Nanobody replacements against an archaeal uridylate kinase

Target, uridylate kinase from Archaea: MLSRYVISLGGSLLSPREGLLEYLEEFRDLLLNELEEERQFFIVTGGGELARKYMDFSRGAGASQYHLDLIGIEATRMNALLLSSYFGEFSNGEPFRTVEEAALYGELYPVVVGGGTVPGHSTDAVSALVAERVGAELFVNLTAVDGVYDRDPRKHEDARLLEKISTEELLRLTVSGGFSAGTHMVIDPLAAVILHRSGIKCAVANGSKLDNLKSILRGEEFAGTLILPSGGCR

Starting nanobody, numbered sequentially along its chain: QLQLVESGGGLVQAGGSLRLSCTASGSTYPSGWFRQGPGKEREFVAYIDSYSGSAYYADSVKGRFTISRDNAKNTLYLQMNSLKSEDTAVYYCAAVVGAGDFIKLVWGKGTRVTVSS

Modelled complex:
Amino acid sequence: MLSRYVISLGGSLLSPREGLLEYLEEFRDLLLNELEEERQFFIVTGGGELARKYMDFSRGAGASQYHLDLIGIEATRMNALLLSSYFGEFSNGEPFRTVEEAALYGELYPVVVGGGTVPGHSTDAVSALVAERVGAELFVNLTAVDGVYDRDPRKHEDARLLEKISTEELLRLTVSGGFSAGTHMVIDPLAAVILHRSGIKCAVANGSKLDNLKSILRGEEFAGTLILPSGGCR
Amino acid sequence: QLQLVESGGGLVQAGGSLRLSCTASGSTYPSGWFRQGPGKEREFVAYIDSYSGSAYYADSVKGRFTISRDNAKNTLYLQMNSLKSEDTAVYYCAAVVGAGDFIKLVWGKGTRVTVSS
């Protein structure tokens, strides 16, 4: 039976830098090795610094929020296209544009790649929707931080990494606590709502450390946060 | 710049109904309702995806509350039926602004609902 995983690959991990080639090769090799275990991957990429820079220039010209959102989406899709080139024939060449398209590509490819879809949906929300649509075993959120904290670690030196929480706790944290309005959350409220209703478990980990991803896929302990559905927390 | 204004709160007897409204200034769509009861943290109530029209509800309100939108008026509604004392709270509407990895929440100031027994 095919086990399906959704990976949200944070845009900061894809920003042009020294060593990006080696990072992407290692990421590719890790996932391709897992295909031998009858696994399938759906990957949603973020936009990162590229998105931010172009959005800033467009904002300076007075662009509407809708226009800024479209720029952000295109940056995520550019990164998805970059990533698909590392997987070659194992993946779709054209990044999916919708959740349904991701599901259709899942009938053809062991690795399915895409980015943002529409304004109002984060790449985490897209990832959660894909996970629900394809019946994913696990949603993995690879980000630049170590996991979910009880308060904003940039503002609070005593912020504590939460190793295990429920989807109810995640949803509560997205609307309260240590993050101010407008602060980018690890997982946004829409993604949290979808995870909660669908009962999909989620692992949040620092994606710069691919050993974390390896441990997550093997069901081993990892450095980060495990998020369990409320009905599955026991 | 972006402002969300809730209205329609008030005092109502248990079993009664209220309809909340949230109007946004600007181009952003309000999409969700949250509430904060006395001595409690803010909690999710309902969300509607402005593109698909799909609505999602907290278990505590499912079957009693209905979220909807009027796109022409840029207005979000929450129809609250069969109200219980547990529904007493300040109700906030919210908009999810952005796309990709740049998402933020914008909150309204809230409207108070008091359900009397």
């Amino acid at each position: 039976m095919l086990s399906r995983y959704v990976i949200s690959l944070g845009g900061s991990l894809l920003s042009p830098r020294e060593g990006l080639l080696e990072y992407l090769e290692e990421f590719r090799d890790l996932l391709l090795n897992e295909l031998e275990e009858e696994r399938q991957f759906f990957i949603v990429t973020g936009g990162g610094e590229l998105a931010r820079k172009y959005m800033d220039f467009s904002r300076g010209a007075g662009a509407s929020q809708y226009h800024l959102d479209l720029i952000g989406i295109e940056a995520t899709r550019m990164n998805a296209l970059l990533l698909s080139s590392y997987f070659g024939e194992f993946s779709n060449g054209e990044p999916f544009r919708t959740v349904e398209e991701a599901a259709l590509y899942g009938e053809l490819y062991p690795v399915v790649v895409g980015g943002g879809t529409v304004p109002g949906h984060s790449t985490d929300a897209v990832s959660a929707l894909v996970a629900e649509r394809v019946g994913a075993e696990l949603f993995v959120n690879l980000t630049a931080v170590d996991g979910v904290y009880d308060r904003d670690p940039r503002k609070h030196e005593d912020a504590r990494l939460l190793e295990k929480i429920s989807t109810e706790e995640l949803l509560r944290l997205t609307v309260s606590g240590g993050f101010s309005a407008g602060t980018h959350m690890v997982i946004d409220p829409l993604a949290a709502v979808i995870l909660h209703r669908s009962g999909i478990k989620c692992a949040v980990a620092n994606g710069s450390k691919l050993d974390n991803l390896k441990s997550i896929l093997r069901g081993e302990e990892f450095a980060g946060t495990l998020i369990l559905p409320s009905g599955g927390c026991r | 710049q972006l402002q969300l204004v809730e209205s329609g709160g008030g005092l109502v007897q248990a079993g009664g109904s209220l309809r909340l409204s949230c109007t946004a200034s600007g181009s952003t769509y309000p999409s969700g309702w949250f509430r904060q009861g006395p001595g409690k943290e803010r909690e999710f109530v309902a969300y509607i995806d402005s593109y698909s029209g799909s609505a999602y509800y907290a278990d505590s309100v499912k079957g009693r509350f209905t979220i909807s939108r009027d796109n022409a008026k840029n207005t979000l509604y929450l129809q609250m039926n069969s109200l219980k004392s547990e529904d007493t709270a300040v109700y906030y509407c919210a908009a999810v602004v952005g796309a990709g990895d740049f998402i933020k929440l914008v909150w309204g100031k809230g409207t108070r609902v008091t359900v009397s027994s």

All structures and binding effects here are computed predictions, not laboratory measurements.

1. Binder G100 forms backbone hydrogen bonds with target H121 and T123. Is the G100K mutant predicted to bind worse than the starting design?

Result: Yes, far worse, so the start remains the incumbent, the best design so far. No reliable binding mode emerges, perhaps because lysine lacks room where the backbones meet.

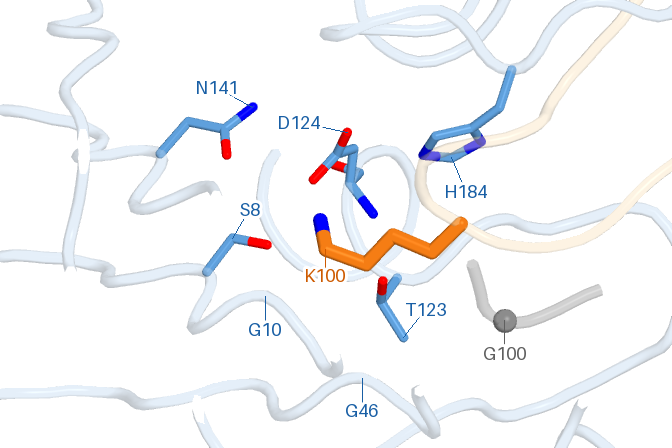
G100K overlaid on the earlier pose near target G46, T123 and D124, with the old side chain gray, the new orange and target residues blue. Throughout, dashed lines are the polar contacts of just the one model drawn; the discussion ignores those that don't recur across predictions.

2. Binder Y47 touches target L190, binder Y51 touches target V118 and P119, and binder G100 bonds to the target backbone. Is Y47K/Y51V/G100Y favourable or unfavourable for predicted binding?

Result: Strongly unfavourable. The nanobody cannot be placed with confidence. Crowding at position 100 or lost aromatic packing could be responsible.

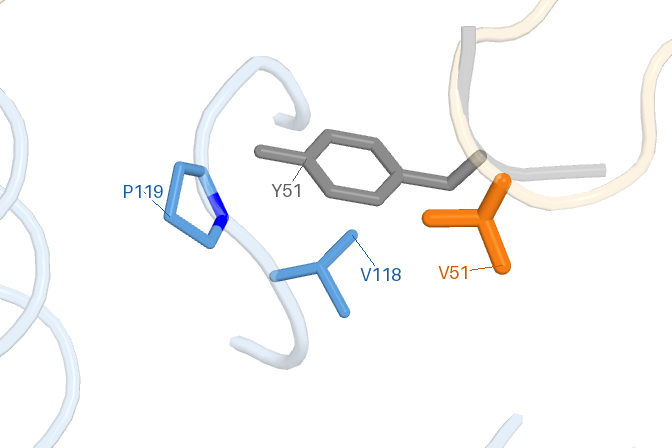
Y51V overlaid on the earlier pose beside target V118 and P119.

3. Binder Y47 and Y56 cover target L190, V193 and R197, while binder G98 and G100 bond to the backbone of target G120, H121 and T123. Does Y47E/Y56L/G98L/G100S bring stronger predicted binding than the incumbent's?

Result: No, it weakens greatly. No dependable complex is modelled, possibly because helix packing and backbone pairing suffer together.

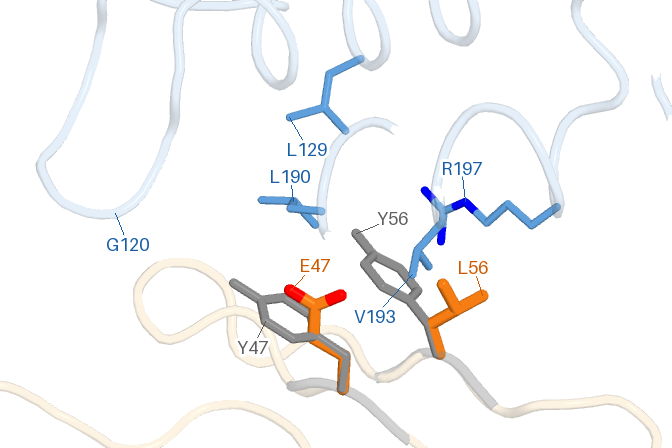
Y56L/Y47E overlaid on the earlier pose near target L190, V193 and R197.

4. Binder G98 bonds to target G120, and binder D101 to target G47 and G48. Binder F102 touches target A51, R52 and M55, and binder I103 touches target S122. Does G98Y/D101Q/F102M/I103Q raise predicted binding?

Result: It doesn't; it lowers it sharply. The placement becomes uncertain. Losing aspartate may contribute, since carboxylates suit the backbone NH groups of glycine-rich loops.

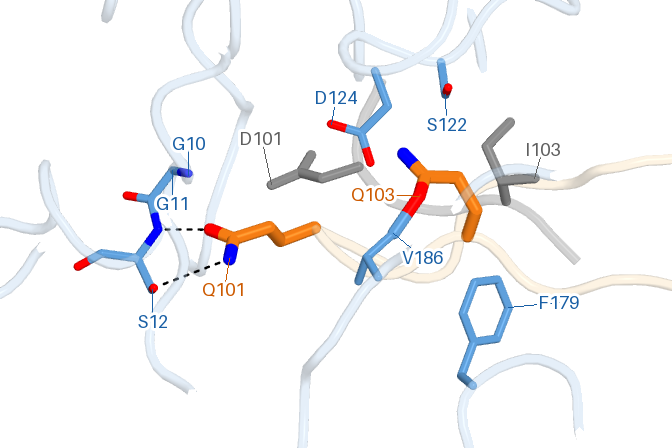
D101Q/I103Q near target G11, S122 and D124.

5. Binder P30 and S54 lack consistent contacts, while binder G100 bonds to target H121 and T123. Is P30N/S54E/G100A expected to bind worse?

Result: No, far better, and it becomes the incumbent. Binder N30 hydrogen-bonds to the target G120 backbone, binder E54 forms a salt bridge with target R197, and binder A100 keeps the bond to target H121. Binder Y29 also engages target D69, P119 and G120. The added polar pairings probably help, though no replacement can be credited alone.

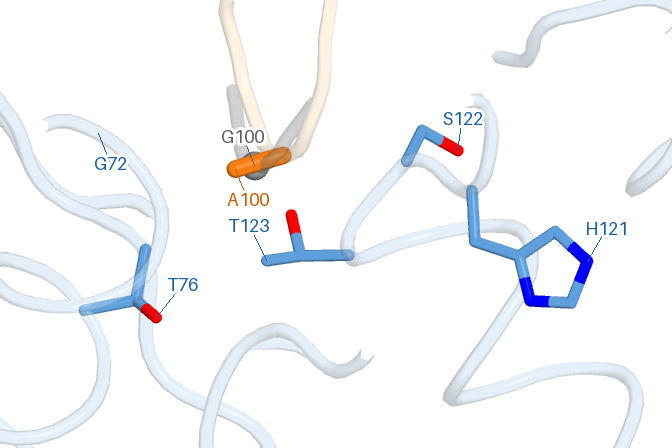
G100A near target T76, H121 and T123.

6. Binder Y29 bonds to target D69, binder A99 touches target D69 and I73, and binder F102 touches target A51, R52, M55 and G72. Is Y29T/A99R/F102N favourable or unfavourable for modelled binding?

Result: Very unfavourable. No trustworthy pose is found. Threonine may offer too little packing surface, and arginine may crowd alanine's site.

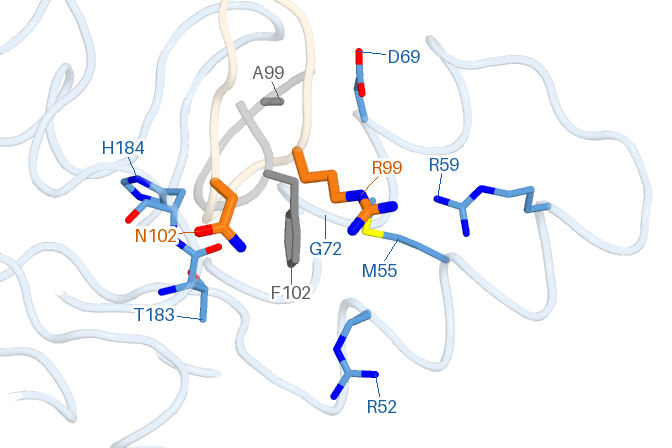
A99R/F102N overlaid on the earlier pose near target R52, M55 and D69.

7. Binder V97 has no lasting target contact in the incumbent. Does V97I bring stronger predicted binding?

Result: Yes, stronger binding is predicted, and V97I is kept. Isoleucine also lacks a lasting contact, although binder D49 now touches target L190. The contacts do not readily explain the gain.

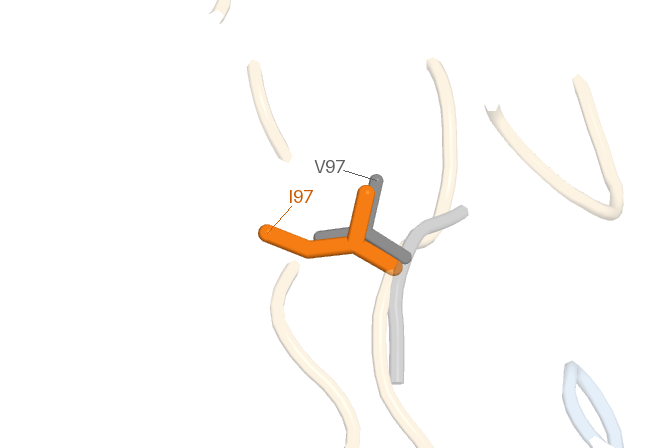
V97I, with no target residue close enough to draw.

8. Binder S50 and K104 have no regular target partners. Binder V96 touches target G120, and binder F102 touches target A51, R52, M55 and G72. Does S50W/V96T/F102D/K104E raise computed binding?

Result: It does, and all four replacements are carried forward. Binder W50 rests against target P119 and bonds to its backbone, while binder D102 forms a salt bridge with target R52. Binder T96 and E104 make no consistent contact, and binder A100 bonds to target T123 as well. The tryptophan and the charge pair are plausible contributors, but neither is tested separately.

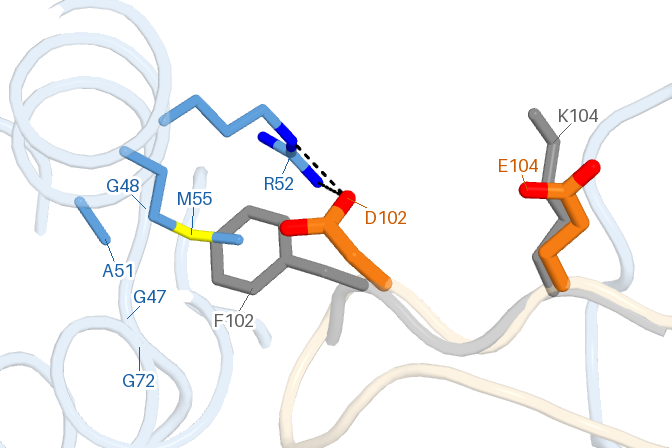
F102D/K104E with target A51, R52 and M55.

9. Binder N30 and G98 both bond to the target G120 backbone, and binder I97 now touches target Q65. Is N30Q/I97P/G98Y predicted to bind worse?

Result: Yes, much worse. The pose shifts. Binder Q30 still bonds to target G120 and binder P97 bonds to target Q65, but binder Y98 exchanges backbone pairing for contact with target M55. The loop may depend on glycine's small size and flexibility.

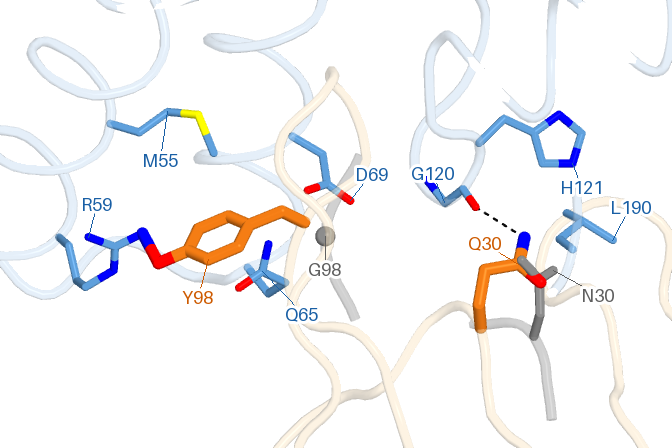
G98Y/N30Q near target M55, G120 and H121.

10. Binder A99 sits against target D69, I73 and P119. Is A99L favourable or unfavourable for predicted binding?

Result: Unfavourable. Leucine touches target M55 instead, and hydrogen bonds from binder W50 to target P119 and from binder A100 to target H121 disappear. The larger side chain apparently cannot fit alanine's niche and disturbs its neighbours.

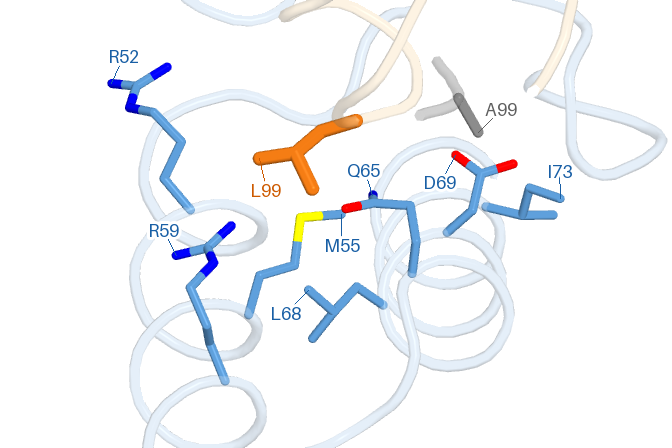
A99L near target M55, D69 and I73.

11. Binder Y29 bonds to target D69, and binder Y56 covers target L190, V193, I194 and R197. Binder A99 touches target D69, I73 and P119, while binder A100 bonds to target H121 and T123. Does Y29L/Y56M/A99H/A100S bring stronger modelled binding?

Result: No, it weakens severely. In a shifted pose, binder L29 lacks tyrosine's hydrogen bond, binder M56 covers less helix, and binder H99 leaves target I73. Binder S100 bonds to target G47 and T123, but backbone pairing with target G120, H121 and T123 is gone, probably a costly exchange.

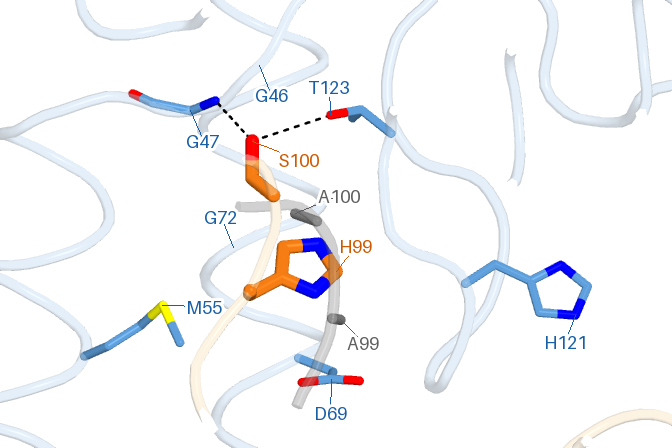
A99H/A100S near target G47, M55, D69 and T123.

12. Binder Y47 touches target P189, L190 and V193, and binder D49 bonds to target H121. Binder G98 and A100 pair with the target backbone. Does Y47E/D49T/G98V/A100Q raise predicted binding?

Result: It doesn't; it lowers it steeply. No convincing arrangement emerges. Likely causes include placing a charge against a hydrophobic patch and enlarging two small loop residues.

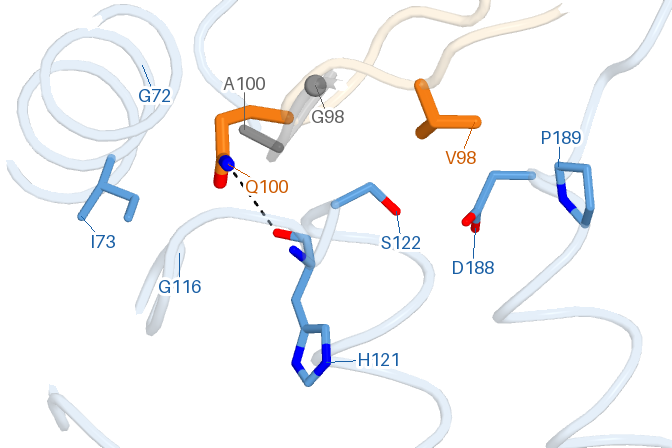
A100Q/G98V near target I73, H121 and S122.

13. Binder Y29 contacts target D69, P119 and G120, binder I97 touches target Q65, and binder G98 bonds to target G120. Is Y29S/I97Q/G98A expected to bind worse?

Result: Yes, far worse. Binder S29 keeps a bond to target D69 but loses the ring's packing, and binder Q97 bonds through its backbone to target Q65. Binder A98 no longer pairs with target G120, suggesting that even a methyl group is awkward here, though its effect is not isolated.

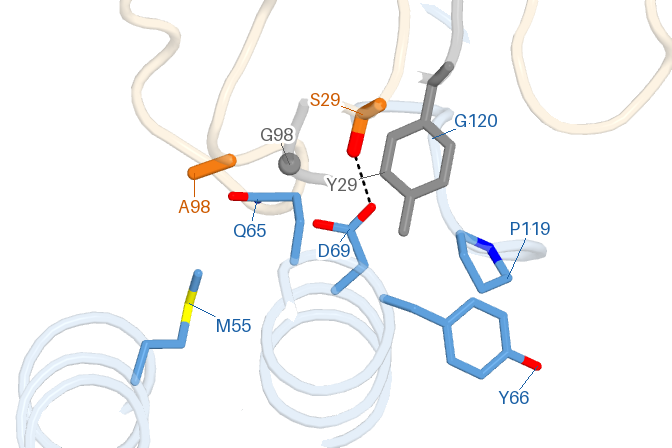
Y29S/G98A near target D69, P119 and G120.

14. Binder Y29 and W50 bond to target D69 and P119 respectively, while binder G98 and A100 pair with target G120, H121 and T123. Is Y29L/W50H/G98S/A100Q favourable or unfavourable for computed binding?

Result: Unfavourable. The nanobody shifts, its L29 only grazing the target and its H50 losing regular contact. Binder S98 bonds to target D69, and binder Q100 bonds to target H121 while touching target M55, D69, G72 and I73. These contacts may partly offset the losses.

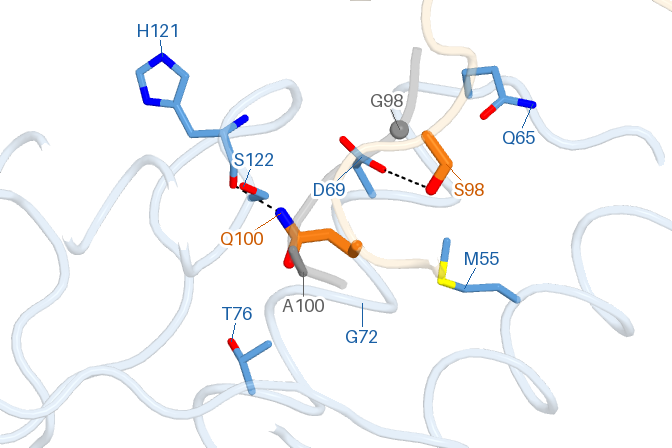
A100Q/G98S near target M55, D69 and H121.

15. Binder E54 forms a salt bridge with target R197, binder I97 touches target Q65, and binder I103 touches target S122 and D188. Does E54S/I97T/I103V bring stronger predicted binding?

Result: No, it weakens. Binder S54 and T97 lack consistent contacts, and binder V103 retains only target S122. The missing salt bridge and reduced packing probably share the cost.

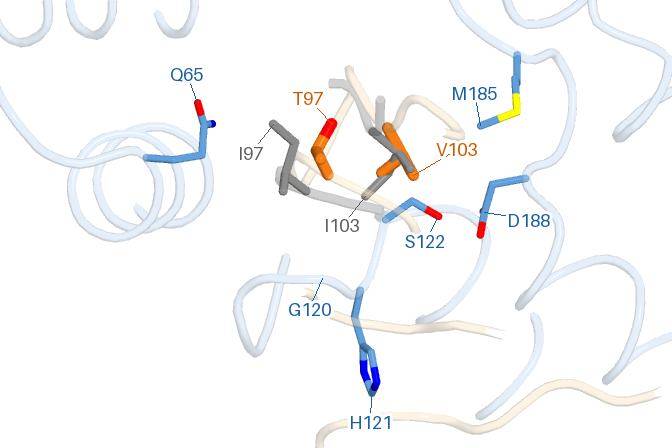
I103V/I97T near target Q65, S122 and D188.

16. Binder N30 hydrogen-bonds to the backbone of target G120. Does N30Y raise modelled binding?

Result: It doesn't; it lowers it greatly. Tyrosine touches target G120, H121 and L190 but loses that hydrogen bond, and binder Y29 loses its bond to target D69. A bulky ring seems to disrupt a site suited to a compact polar group.

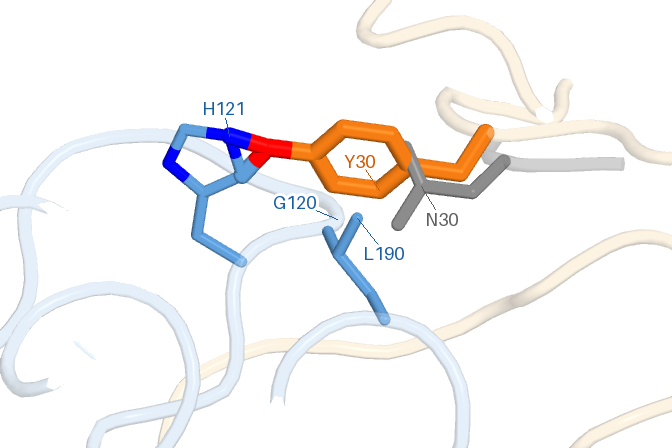
N30Y near target G120, H121 and L190.

The best design overall is mutant 8, which carries P30N/S50W/S54E/V96T/V97I/G100A/F102D/K104E. It has a confidently modelled interface and is predicted to bind far better than the start.

Final nanobody: QLQLVESGGGLVQAGGSLRLSCTASGSTYNSGWFRQGPGKEREFVAYIDWYSGEAYYADSVKGRFTISRDNAKNTLYLQMNSLKSEDTAVYYCAATIGAADDIELVWGKGTRVTVSS

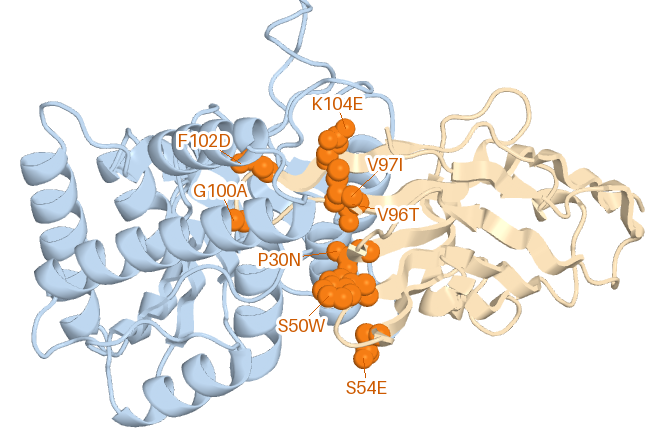
The whole final complex, with the target pale blue, the binder pale orange and side chains that differ from the start as orange spheres.

The predictions favour a binder loop of small residues lying closely along target G120 to T123. That means glycine at binder position 98 and alanine at 100 for backbone pairing, with alanine at 99 tucked against target D69, I73 and P119. Around this core, they favour compact, polar binder N30 bonding to target G120, and aromatic binder Y29 and W50, which combine hydrogen bonds with packing against target P119.

Acidic side chains suit the surrounding polar sites in these models: binder D101 meets the backbone of target G47 and G48, binder D49 meets target H121, and binder E41, E54 and D102 pair with target R172, R197 and R52 respectively. Aromatic binder F44, Y47 and Y56 cover the hydrophobic surface around target L190 and V193, while binder I97 and I103 add packing. Many of these preferences rest on grouped replacements or on contacts alone.

The single replacements give the clearest warnings, against lysine at binder position 100, leucine at 99 and tyrosine at 30. Every mutant that replaces binder G98 also fares worse, though always alongside other changes. Overall, the predictions favour adding contacts around the core and avoiding bulk that breaks its hydrogen bonds to the target backbone.